The target is a helix-turn-helix transcriptional regulator from Lactobacillales, possibly a single domain of it.

Target: MNKYRVAELRKKRGWTQEVLAEKANITVRTIQRIENGTDVSLDTLASISNALLVPVSELFERIDEEAKEVEIMDMSKTAYSTEI

Starting antibody Fv (chains numbered sequentially; H: heavy, L: light, unprefixed residues the target's): VH: EVQLQESGPSLVKPSQTLSLTCSVTGDSVSSLLWSWIRKFPGNKLEYMGYILDERSIFYHPSLKSRISITRDTSKNQYYLQLNSVTTEDTATYYCARGLLDYWGQGTSVTVSS VL: DIVLTQSPATLSVTPGDSVSLSCRASQSIVNLLHWYQQKSHESPRLLIKYATQSVSGIPSRFSGSGSGTDFTLSINSVETEDFGMYFCQQSLTKSMTFGGGTKLEIK

Structure prediction before any mutation:
């Protein structure tokens, strides 16, 4: 089971990986890696959520919705703390 | 051009169910995310929830026991039901597309005896 | 929930002034912050998306800046049609939230 549901959401819109990459302003290779389950930064997830017009938490496969919300909140806190 | 229009009662009695319809033209309710938002007296906005599809529906936790969002793709409409209303549910209700780039004009709902 | 704190609550200005409206998030929301204008008896209108991106049909005097937790909406040379409420909203989480709003009013 893939960690992300990006392929599902992209296909519902009838988009190729190239179309999603263009709309998210990221590379097709990055889309391919995400759809194969490779972990990516919160910034990359934000770019994809912008293109798909869904909250970042909808990009995650529905294994434990509360745990995914907490993970996203923790990623946000860690990224902010590191950059400061 | 995408247009959204709310419809439903303007007055609802306490303990009853508020039912609103959002009619959409210029886009399909089967694509993208479709939201309900309300504005209370005093200009406070509350995001109530959304439907993405029948397996991806979000309800704000404070409303989760009372709220239902559904859609009818054949009519290109989506719906809000809010059960057991009180005067605290008096607000202007909006439907909106996606991450809120298109809004309906709003419908004022008063909950009163 | 992620709390968005808008300041000031009210901003009184003369047409022609340039102003800045603040929105601060209780934790980083990356660039997933959007600005809306709501005039009396109208629905909200999207002004700026994803912190800094312009929206088609919105006057160029509106611009957005910031990332992470601190965001600003700037209005260069306020016009009389700009008076009303301004809200920020985050889209990082499913439990999307709005700020409390800033009222822009004529001095």
């Amino acid at each position: 089971m893939n960690k992300y549901r990006v392929a599902e959401l992209r296909k519902k819109r009838g988009w190729t990986q190239e179309v999603l990459a263009e709309k998210a302003n990221i590379t097709v290779r990055t889309i391919q890696r995400i759809e194969n389950g490779t972990d990516v930064s919160l910034d990359t997830l934000a770019s994809i959520s912008n293109a798909l017009l869904v909250p970042v938490s909808e990009l995650f496969e529905r294994i434990d919705e509360e745990a995914k919300e907490v993970e996203i909140m923790d990623m946000s806190k860690t990224a902010y703390s590191t950059e400061i | 051009e995408v247009q959204l229009q709310e419809s439903g009662p303007s007055l609802v009695k306490p303990s009853q169910t508020l039912s609103l319809t959002c009619s959409v033209t210029g886009d399909s309710v089967s694509s993208l995310l479709w939201s309900w938002i309300r504005k209370f007296p005093g200009n406070k906005l509350e995001y109530m929830g959304y439907i993405l599809d029948e397996r991806s529906i979000f309800y704000h936790p404070s409303l989760k026991s009372r709220i239902s969002i559904t859609r009818d793709t054949s009519k290109n409409q989506y719906y809000l039901q809010l059960n057991s209303v009180t005067t605290e549910d008096t607000a202007t209700y909006y439907c909106a597309r996606g991450l809120l780039d298109y809004w309906g004009q709003g419908t004022s709902v008063t909950v009163s005896s | 929930d992620i709390v968005l704190t808008q300041s000031p609550a009210t901003l009184s200005v003369t047409p022609g002034d340039s102003v800045s409206l603040s929105c601060r998030a209780s934790q980083s929301i990356v660039n997933l912050l959007h600005w809306y204008q709501q005039k009396s008896h109208e629905s909200p209108r999207l002004l700026i998306k994803y912190a800094t991106q312009s929206v088609s049909g919105i006057p160029s005097r509106f611009s957005g800046s910031g990332s992470g937790t601190d965001f600003t909406l700037s209005i260069n040379s306020v016009e009389t049609e700009d008076f009303g409420m301004y809200f920020c909203q985050q889209s990082l989480t499913k439990s999307m939230t709005f700020g409390g709003g800033t009222k822009l009013e004529i001095k």

All structures and binding effects here are computed estimates awaiting experimental confirmation.

Problem. In CDR-H2, H:Arg55 forms a salt bridge with target Glu8 but lies near Arg62. In CDR-L1, L:Leu32 rests on Ala46. Any binding benefit from H:p.Arg55Glu/L:p.Leu32Asn?

Solution. None. It's a large predicted liability, so the start remains the running best. The variant cannot be placed reliably, but facing Glu8 with an acid and Ala46 with a polar group could both hurt.

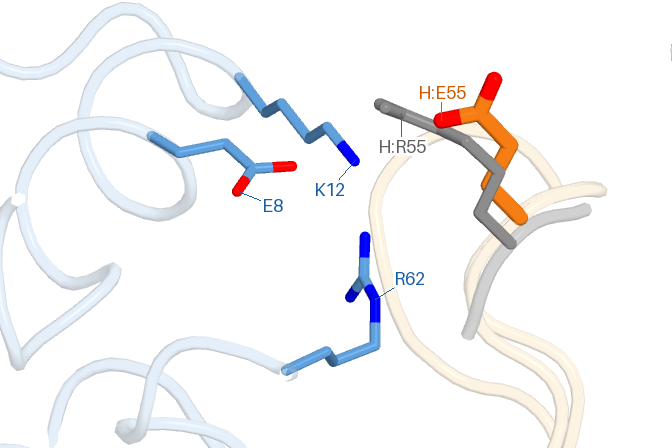
H:p.Arg55Glu overlaid on the earlier pose near Glu8, Lys12 and Arg62, with the old side chain gray, the new orange and target residues blue. In every panel, a dashed line is a polar contact in that particular model; the text goes by what most predictions agree on, which may be fewer bonds.

Problem. In CDR-L3, L:Leu92 touches Val56 and Ile72 and pairs backbones with Val56, while L:Met96 lies against Pro55. Is binding lost with L:p.Leu92Phe/L:p.Met96Phe?

Solution. Yes, predicted binding declines. The variant's placement is uncertain, so crowding by the rigid rings is only a guess.

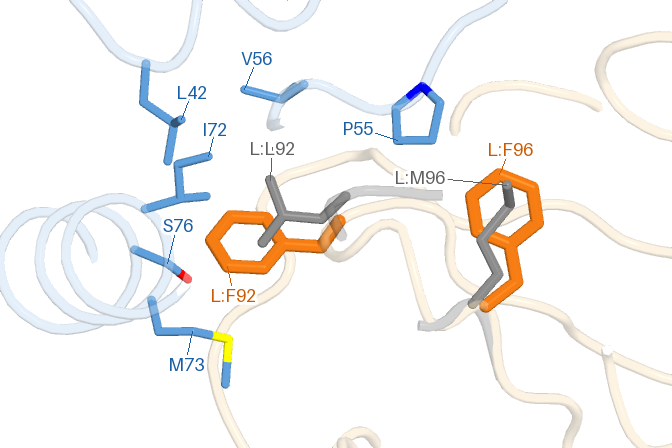
L:p.Leu92Phe/L:p.Met96Phe overlaid on the earlier pose near Pro55, Val56 and Ile72.

Problem. H:Leu32 in CDR-H1 contacts Leu53, and L:Ser91 in CDR-L3 grazes Pro55 and Val56. Label H:p.Leu32Phe/L:p.Ser91Tyr as gain, loss or neutral for binding.

Solution. A large predicted gain, and both swaps enter the running best. H:Phe32 reaches Arg13 as well as Leu53, and L:Tyr91 meets Asn50 with packing and a hydrogen bond. H:Ser31 gains bonds to Lys12 and Arg13, though CDR-L3 loses backbone bonds. Either ring may help by filling unused space.

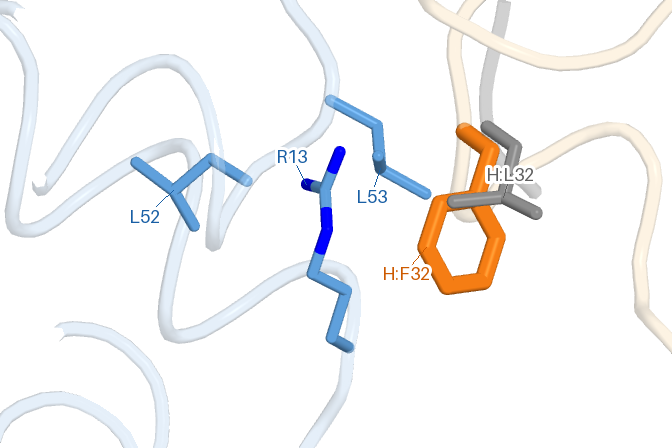
H:p.Leu32Phe with target Arg13, Leu52 and Leu53.

Problem. H:Asp53 in CDR-H2 forms salt bridges with Arg5 and Lys12, near Glu8, and L:Tyr91 bonds to Asn50. How should H:p.Asp53Ser/L:p.Tyr91Val rank against the running best?

Solution. Far below it in predicted binding. H:Ser53 only brushes Lys12, and L:Val91 only brushes Pro55 and Val56. Losing the charge pairing, the Asn50 bond or both probably explains the drop.

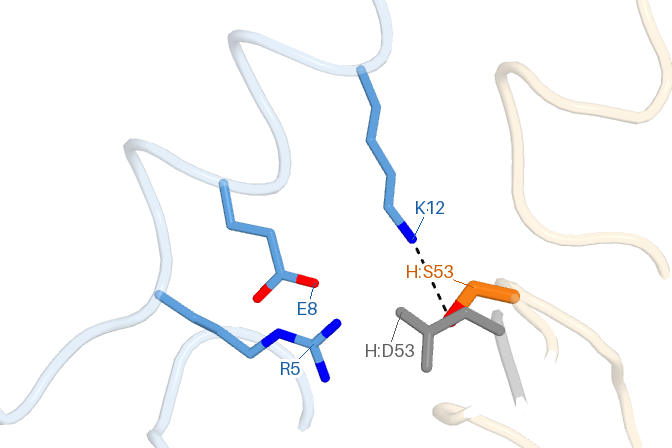
H:p.Asp53Ser with Arg5, Glu8 and Lys12.

Problem. H:Phe32 covers Arg13 and Leu53, nearby H:Ser30 grazes Lys12, and H:Gly98 in CDR-H3 grazes Leu53. Could you help me understand how H:p.Ser30Asp/H:p.Phe32Val/H:p.Gly98Ser affects recognition?

Solution. Predicted recognition suffers. H:Asp30 has no lasting contact, H:Val32 skims Arg13, and H:Ser98 skims Leu53. CDR-L3 regains its backbone bonds, but H:Ser31's bonds and H:Leu33's contact with Pro55 disappear. A loosened CDR-H1 may be responsible, with no single swap isolated.

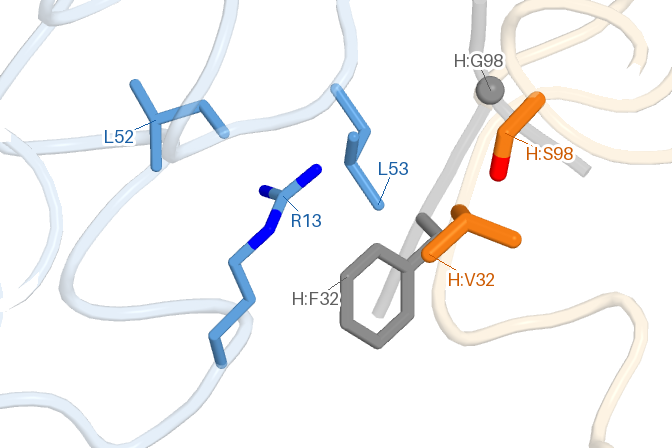
H:p.Phe32Val/H:p.Gly98Ser with target Arg13, Leu52 and Leu53.

Problem. H:Leu52 in CDR-H2 touches Leu9, Val54 and Glu58, L:Gln27 in CDR-L1 touches Met73, and L:Tyr91 holds Asn50. Any binding benefit from H:p.Leu52Pro/L:p.Gln27Met/L:p.Tyr91Ala?

Solution. None. The predicted cost is large. H:Pro52 and L:Met27 make no consistent contact, and L:Ala91 merely grazes Val56. The lost packing and Asn50 bond are plausible causes, and proline may also distort its loop.

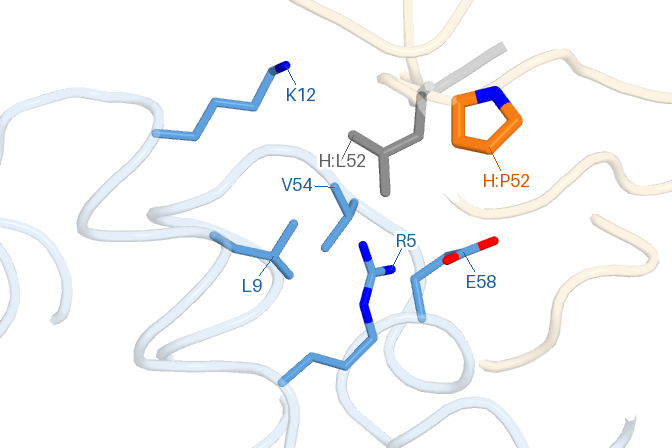
H:p.Leu52Pro with Leu9, Val54 and Glu58.

Problem. H:Ser56 in CDR-H2 hydrogen-bonds to Arg5, and L:Val30 in CDR-L1 sits against Leu42 and Ser76. Is binding lost with H:p.Ser56Lys/L:p.Val30Tyr?

Solution. Yes, predicted binding declines sharply. L:Tyr30 reaches further, bonding to Asp43 and Glu83. However, H:Lys56 brings positive charge beside Arg5 and Arg62, and H:Asp53 loses its bridge to Arg5. Repulsion may outweigh the added contacts, though the tyrosine could also be at fault.

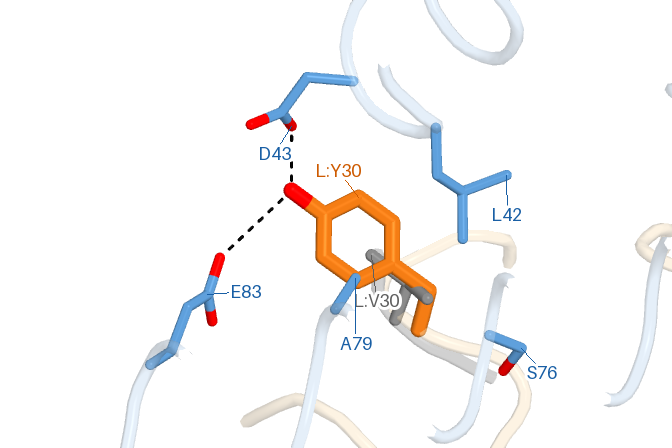
L:p.Val30Tyr with Leu42, Asp43, Ala79 and Glu83.

Problem. In CDR-H3, H:Gly98 grazes Leu53 and H:Leu99 covers Leu53, Val54 and Pro55. L:Gln27 touches Met73. Label H:p.Gly98Glu/H:p.Leu99Gly/L:p.Gln27Met as gain, loss or neutral.

Solution. A large predicted loss. L:Met27 keeps Met73, but H:Gly99 leaves the target and H:Glu98 hardly reaches Leu53. Although H:Leu100 now contacts Leu53, stripping a leucine from this hydrophobic patch and adding a charge nearby is probably costly.

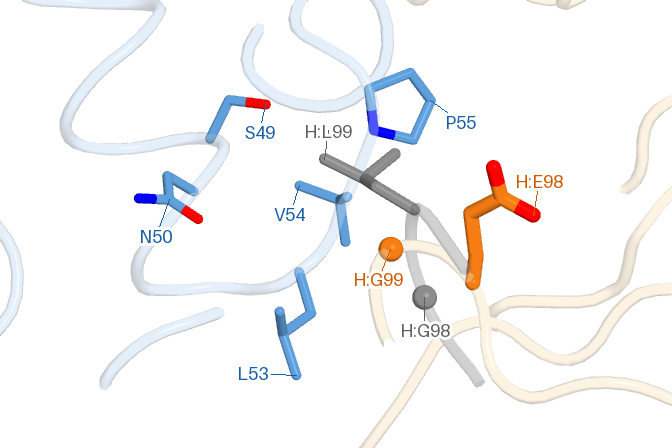
H:p.Gly98Glu/H:p.Leu99Gly with Leu53, Val54 and Pro55.

Problem. H:Arg55 pairs with Glu8 while lying close to Arg5, and H:Leu99 covers Leu53 through Pro55. Where should H:p.Arg55Leu/H:p.Leu99Phe rank against the running best?

Solution. Far below it, by prediction. H:Leu55 leans on Arg62, and H:Phe99 touches the same residues as its predecessor. The missing Glu8 salt bridge, also removed in the first step, is a reasonable suspect, but the ring may fit less well too.

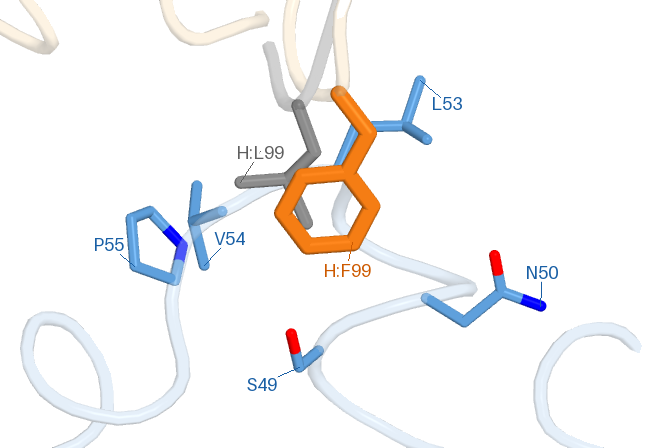
H:p.Leu99Phe with Leu53, Val54 and Pro55.

Problem. H:Gly98 sits at the edge of Leu53, beside the patch H:Leu99 covers. What does H:p.Gly98Phe/H:p.Leu99Ile do to recognition of the target?

Solution. Predicted recognition suffers badly. H:Phe98 takes over Leu53, Val54 and Pro55, leaving H:Ile99 scarcely engaged. Heavy-chain contacts with Leu9, Lys12 and Arg13 are lost, suggesting that covering the patch from position 98 disturbs the neighbouring loops.

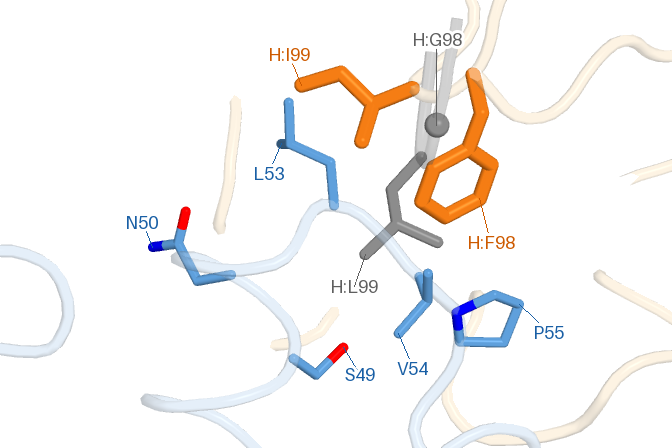
H:p.Gly98Phe/H:p.Leu99Ile with Leu53, Val54 and Pro55.

Problem. L:Tyr50 in CDR-L2 touches Ala46 and Asn50. In CDR-L3, L:Lys94 contacts Ser57 and Glu69 and forms a salt bridge with Glu65, while L:Ser95 has no regular partner. Any binding benefit from L:p.Tyr50Val/L:p.Lys94Ser/L:p.Ser95Asn?

Solution. Yes, a predicted benefit, and all three swaps join the running best. L:Val50 keeps Asn50, L:Ser94 bonds to Ser57 through backbone and side chain, and L:Asn95 stays unengaged. L:Gln27 gains bonds to Met73 and Ser76, while CDR-H1 lets go of Lys12 and Arg13. Smaller side chains may seat the light chain better.

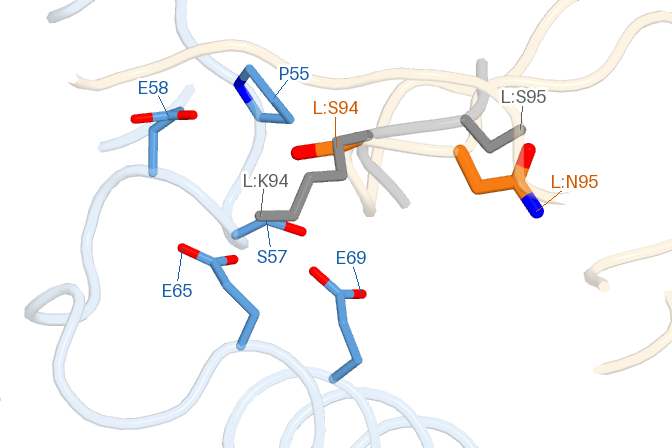
L:p.Lys94Ser/L:p.Ser95Asn with Ser57, Glu65 and Glu69.

Problem. H:Asp53 pairs with Lys12. In CDR-L1, the L:Ser28 backbone bonds to Ser76, and L:Val30 touches Leu42, Asp43 and Ala46. Is binding lost with H:p.Asp53Tyr/L:p.Ser28Ile/L:p.Val30Gly?

Solution. Yes, predicted binding falls steeply. H:Tyr53 bonds to Arg5 and Glu8 and lies against Leu9 and Lys12, but has no charge to offer. L:Ile28 moves to Tyr80, and L:Gly30 only skims Ser76. The new contacts apparently cannot replace the salt bridge and CDR-L1's former grip.

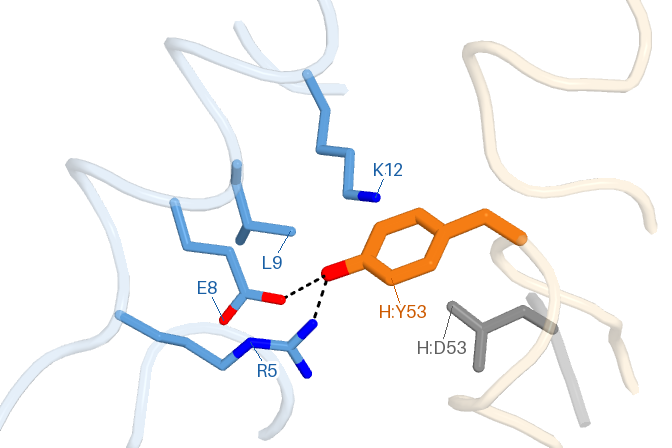
H:p.Asp53Tyr with Arg5, Glu8, Leu9 and Lys12.

Problem. L:Val50 touches Asn50. L:Leu92 contacts Val56 and Ile72, its backbone again paired with Val56. Label L:p.Val50Tyr/L:p.Leu92Phe as gain, loss or neutral.

Solution. A large predicted loss. The restored L:Tyr50 still touches Asn50. L:Phe92 contacts Leu42 and Ile72 but abandons Val56, and L:Gln27 loses its hydrogen bonds. Both steps with L:Phe92 fare poorly, hinting that the ring is too bulky, although neither tests it alone.

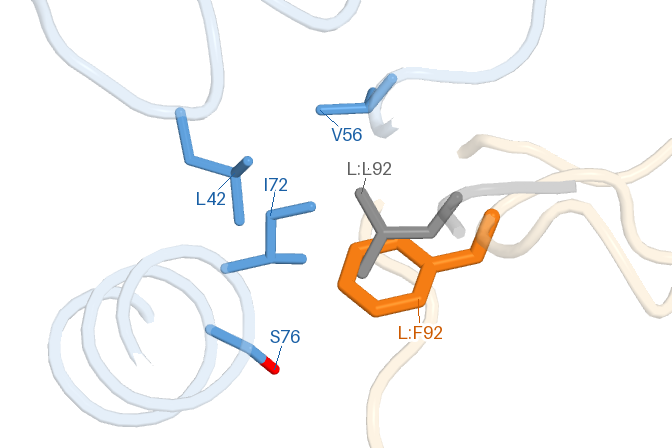
L:p.Leu92Phe with Leu42, Val56 and Ile72.

Problem. H:Leu52 rests on Glu58, and L:Val30 on Leu42, Asp43 and Ala46. How should H:p.Leu52Val/L:p.Val30Ser rank against the running best?

Solution. Below it in predicted binding. The shorter H:Val52 loses touch with the target. L:Ser30 keeps Leu42 and hydrogen-bonds to Asp43 but gives up Ala46. That polar bond probably fails to repay the lost packing.

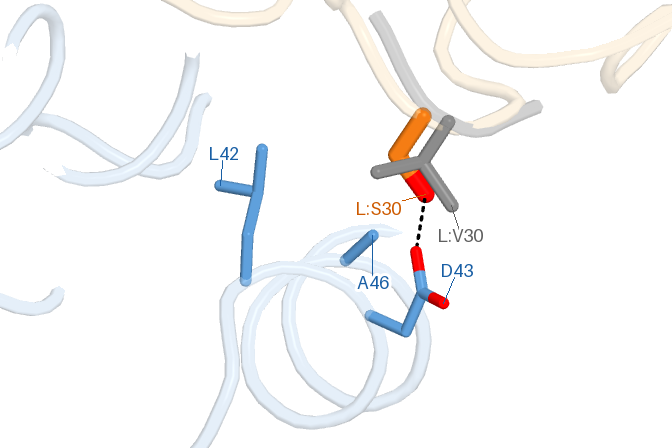
L:p.Val30Ser with Leu42, Asp43 and Ala46.

Problem. H:Leu33 in CDR-H1 touches Pro55, L:Ser28 bonds to Ser76, and L:Ser94 bonds to Ser57. Can you explain the effect of H:p.Leu33Phe/L:p.Ser28Thr/L:p.Ser94Arg on recognition?

Solution. Predicted recognition suffers greatly. H:Phe33 adds Val54, though H:Tyr50 loses Pro55, and L:Thr28 keeps its bond. L:Arg94 trades Ser57 for salt bridges with Glu65 and Glu69, close to the positive Arg62. As with lysine earlier, a long basic residue may suit this position less than serine.

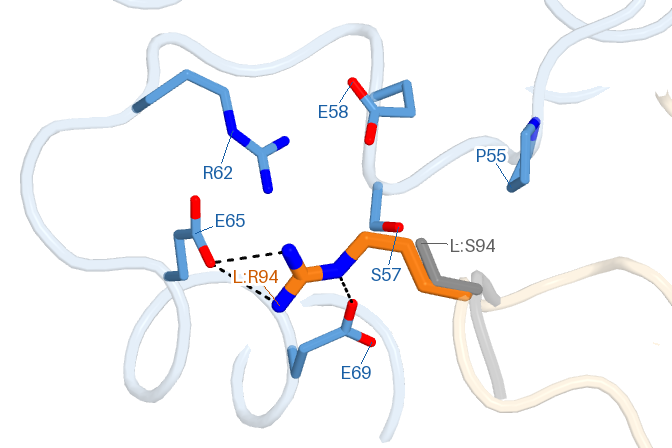
L:p.Ser94Arg with Ser57, Arg62, Glu65 and Glu69.

Problem. H:Phe32 now touches only Leu53. L:Gln27 lies against Met73, Ser76 and Lys77, bonding to Ser76 and the Met73 backbone. Any binding benefit from H:p.Phe32Asp/L:p.Gln27Leu?

Solution. Yes, a predicted benefit, and both swaps are kept. H:Asp32 has no stable contact, and L:Leu27 retains only Met73. Leucine is a natural partner for methionine, but the contacts do not explain this gain. It does show that H:Phe32 is dispensable in this setting.

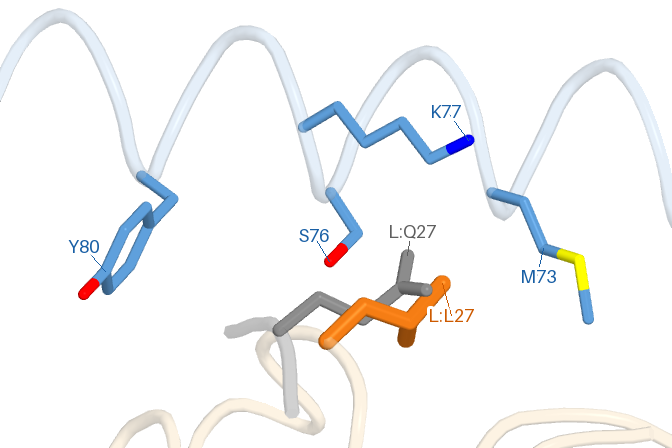
L:p.Gln27Leu with Met73, Ser76 and Lys77.

This design is the overall best, predicted to bind far better than the start, with a confidently modelled interface. It carries H:p.Leu32Asp/L:p.Gln27Leu/L:p.Tyr50Val/L:p.Ser91Tyr/L:p.Lys94Ser/L:p.Ser95Asn.

Final sequence: VH: EVQLQESGPSLVKPSQTLSLTCSVTGDSVSSDLWSWIRKFPGNKLEYMGYILDERSIFYHPSLKSRISITRDTSKNQYYLQLNSVTTEDTATYYCARGLLDYWGQGTSVTVSS VL: DIVLTQSPATLSVTPGDSVSLSCRASLSIVNLLHWYQQKSHESPRLLIKVATQSVSGIPSRFSGSGSGTDFTLSINSVETEDFGMYFCQQYLTSNMTFGGGTKLEIK

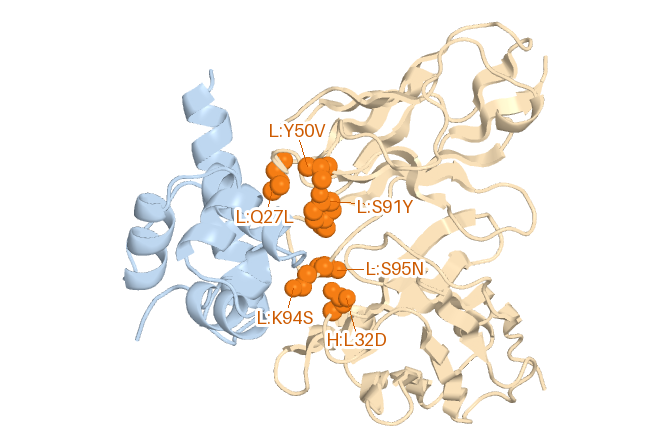
The final complex, target pale blue and binder pale orange, with side chains changed from the start as orange spheres.

Because every step combines swaps, preferences at single positions remain inferences. The predictions favor aliphatic side chains over the target's Leu53 to Val56 stretch, supplied by H:Leu33, H:Leu99, L:Met96 and L:Leu92, whose backbone also pairs with Val56. They favor compact hydrophobic residues at L:30 and L:32 against the surface of Leu42, Asp43 and Ala46, and accept leucine at L:27 against Met73.

Around this core, the favored partners are a tyrosine at L:91 for Asn50, a serine at L:94 for Ser57, an acid at H:53 for Lys12 and a small hydrogen-bonding residue at H:56 for Arg5. Keep H:Leu52, H:Arg55 and H:Gly98, whose replacements appear only in variants predicted to bind worse.

The predictions discourage phenylalanine at L:92, shrinking H:Leu99 or L:Tyr91, and adding positive charge near Arg5 and Arg62. Extra hydrogen bonds and salt bridges are no guarantee of improvement on this target, especially when they displace existing contacts.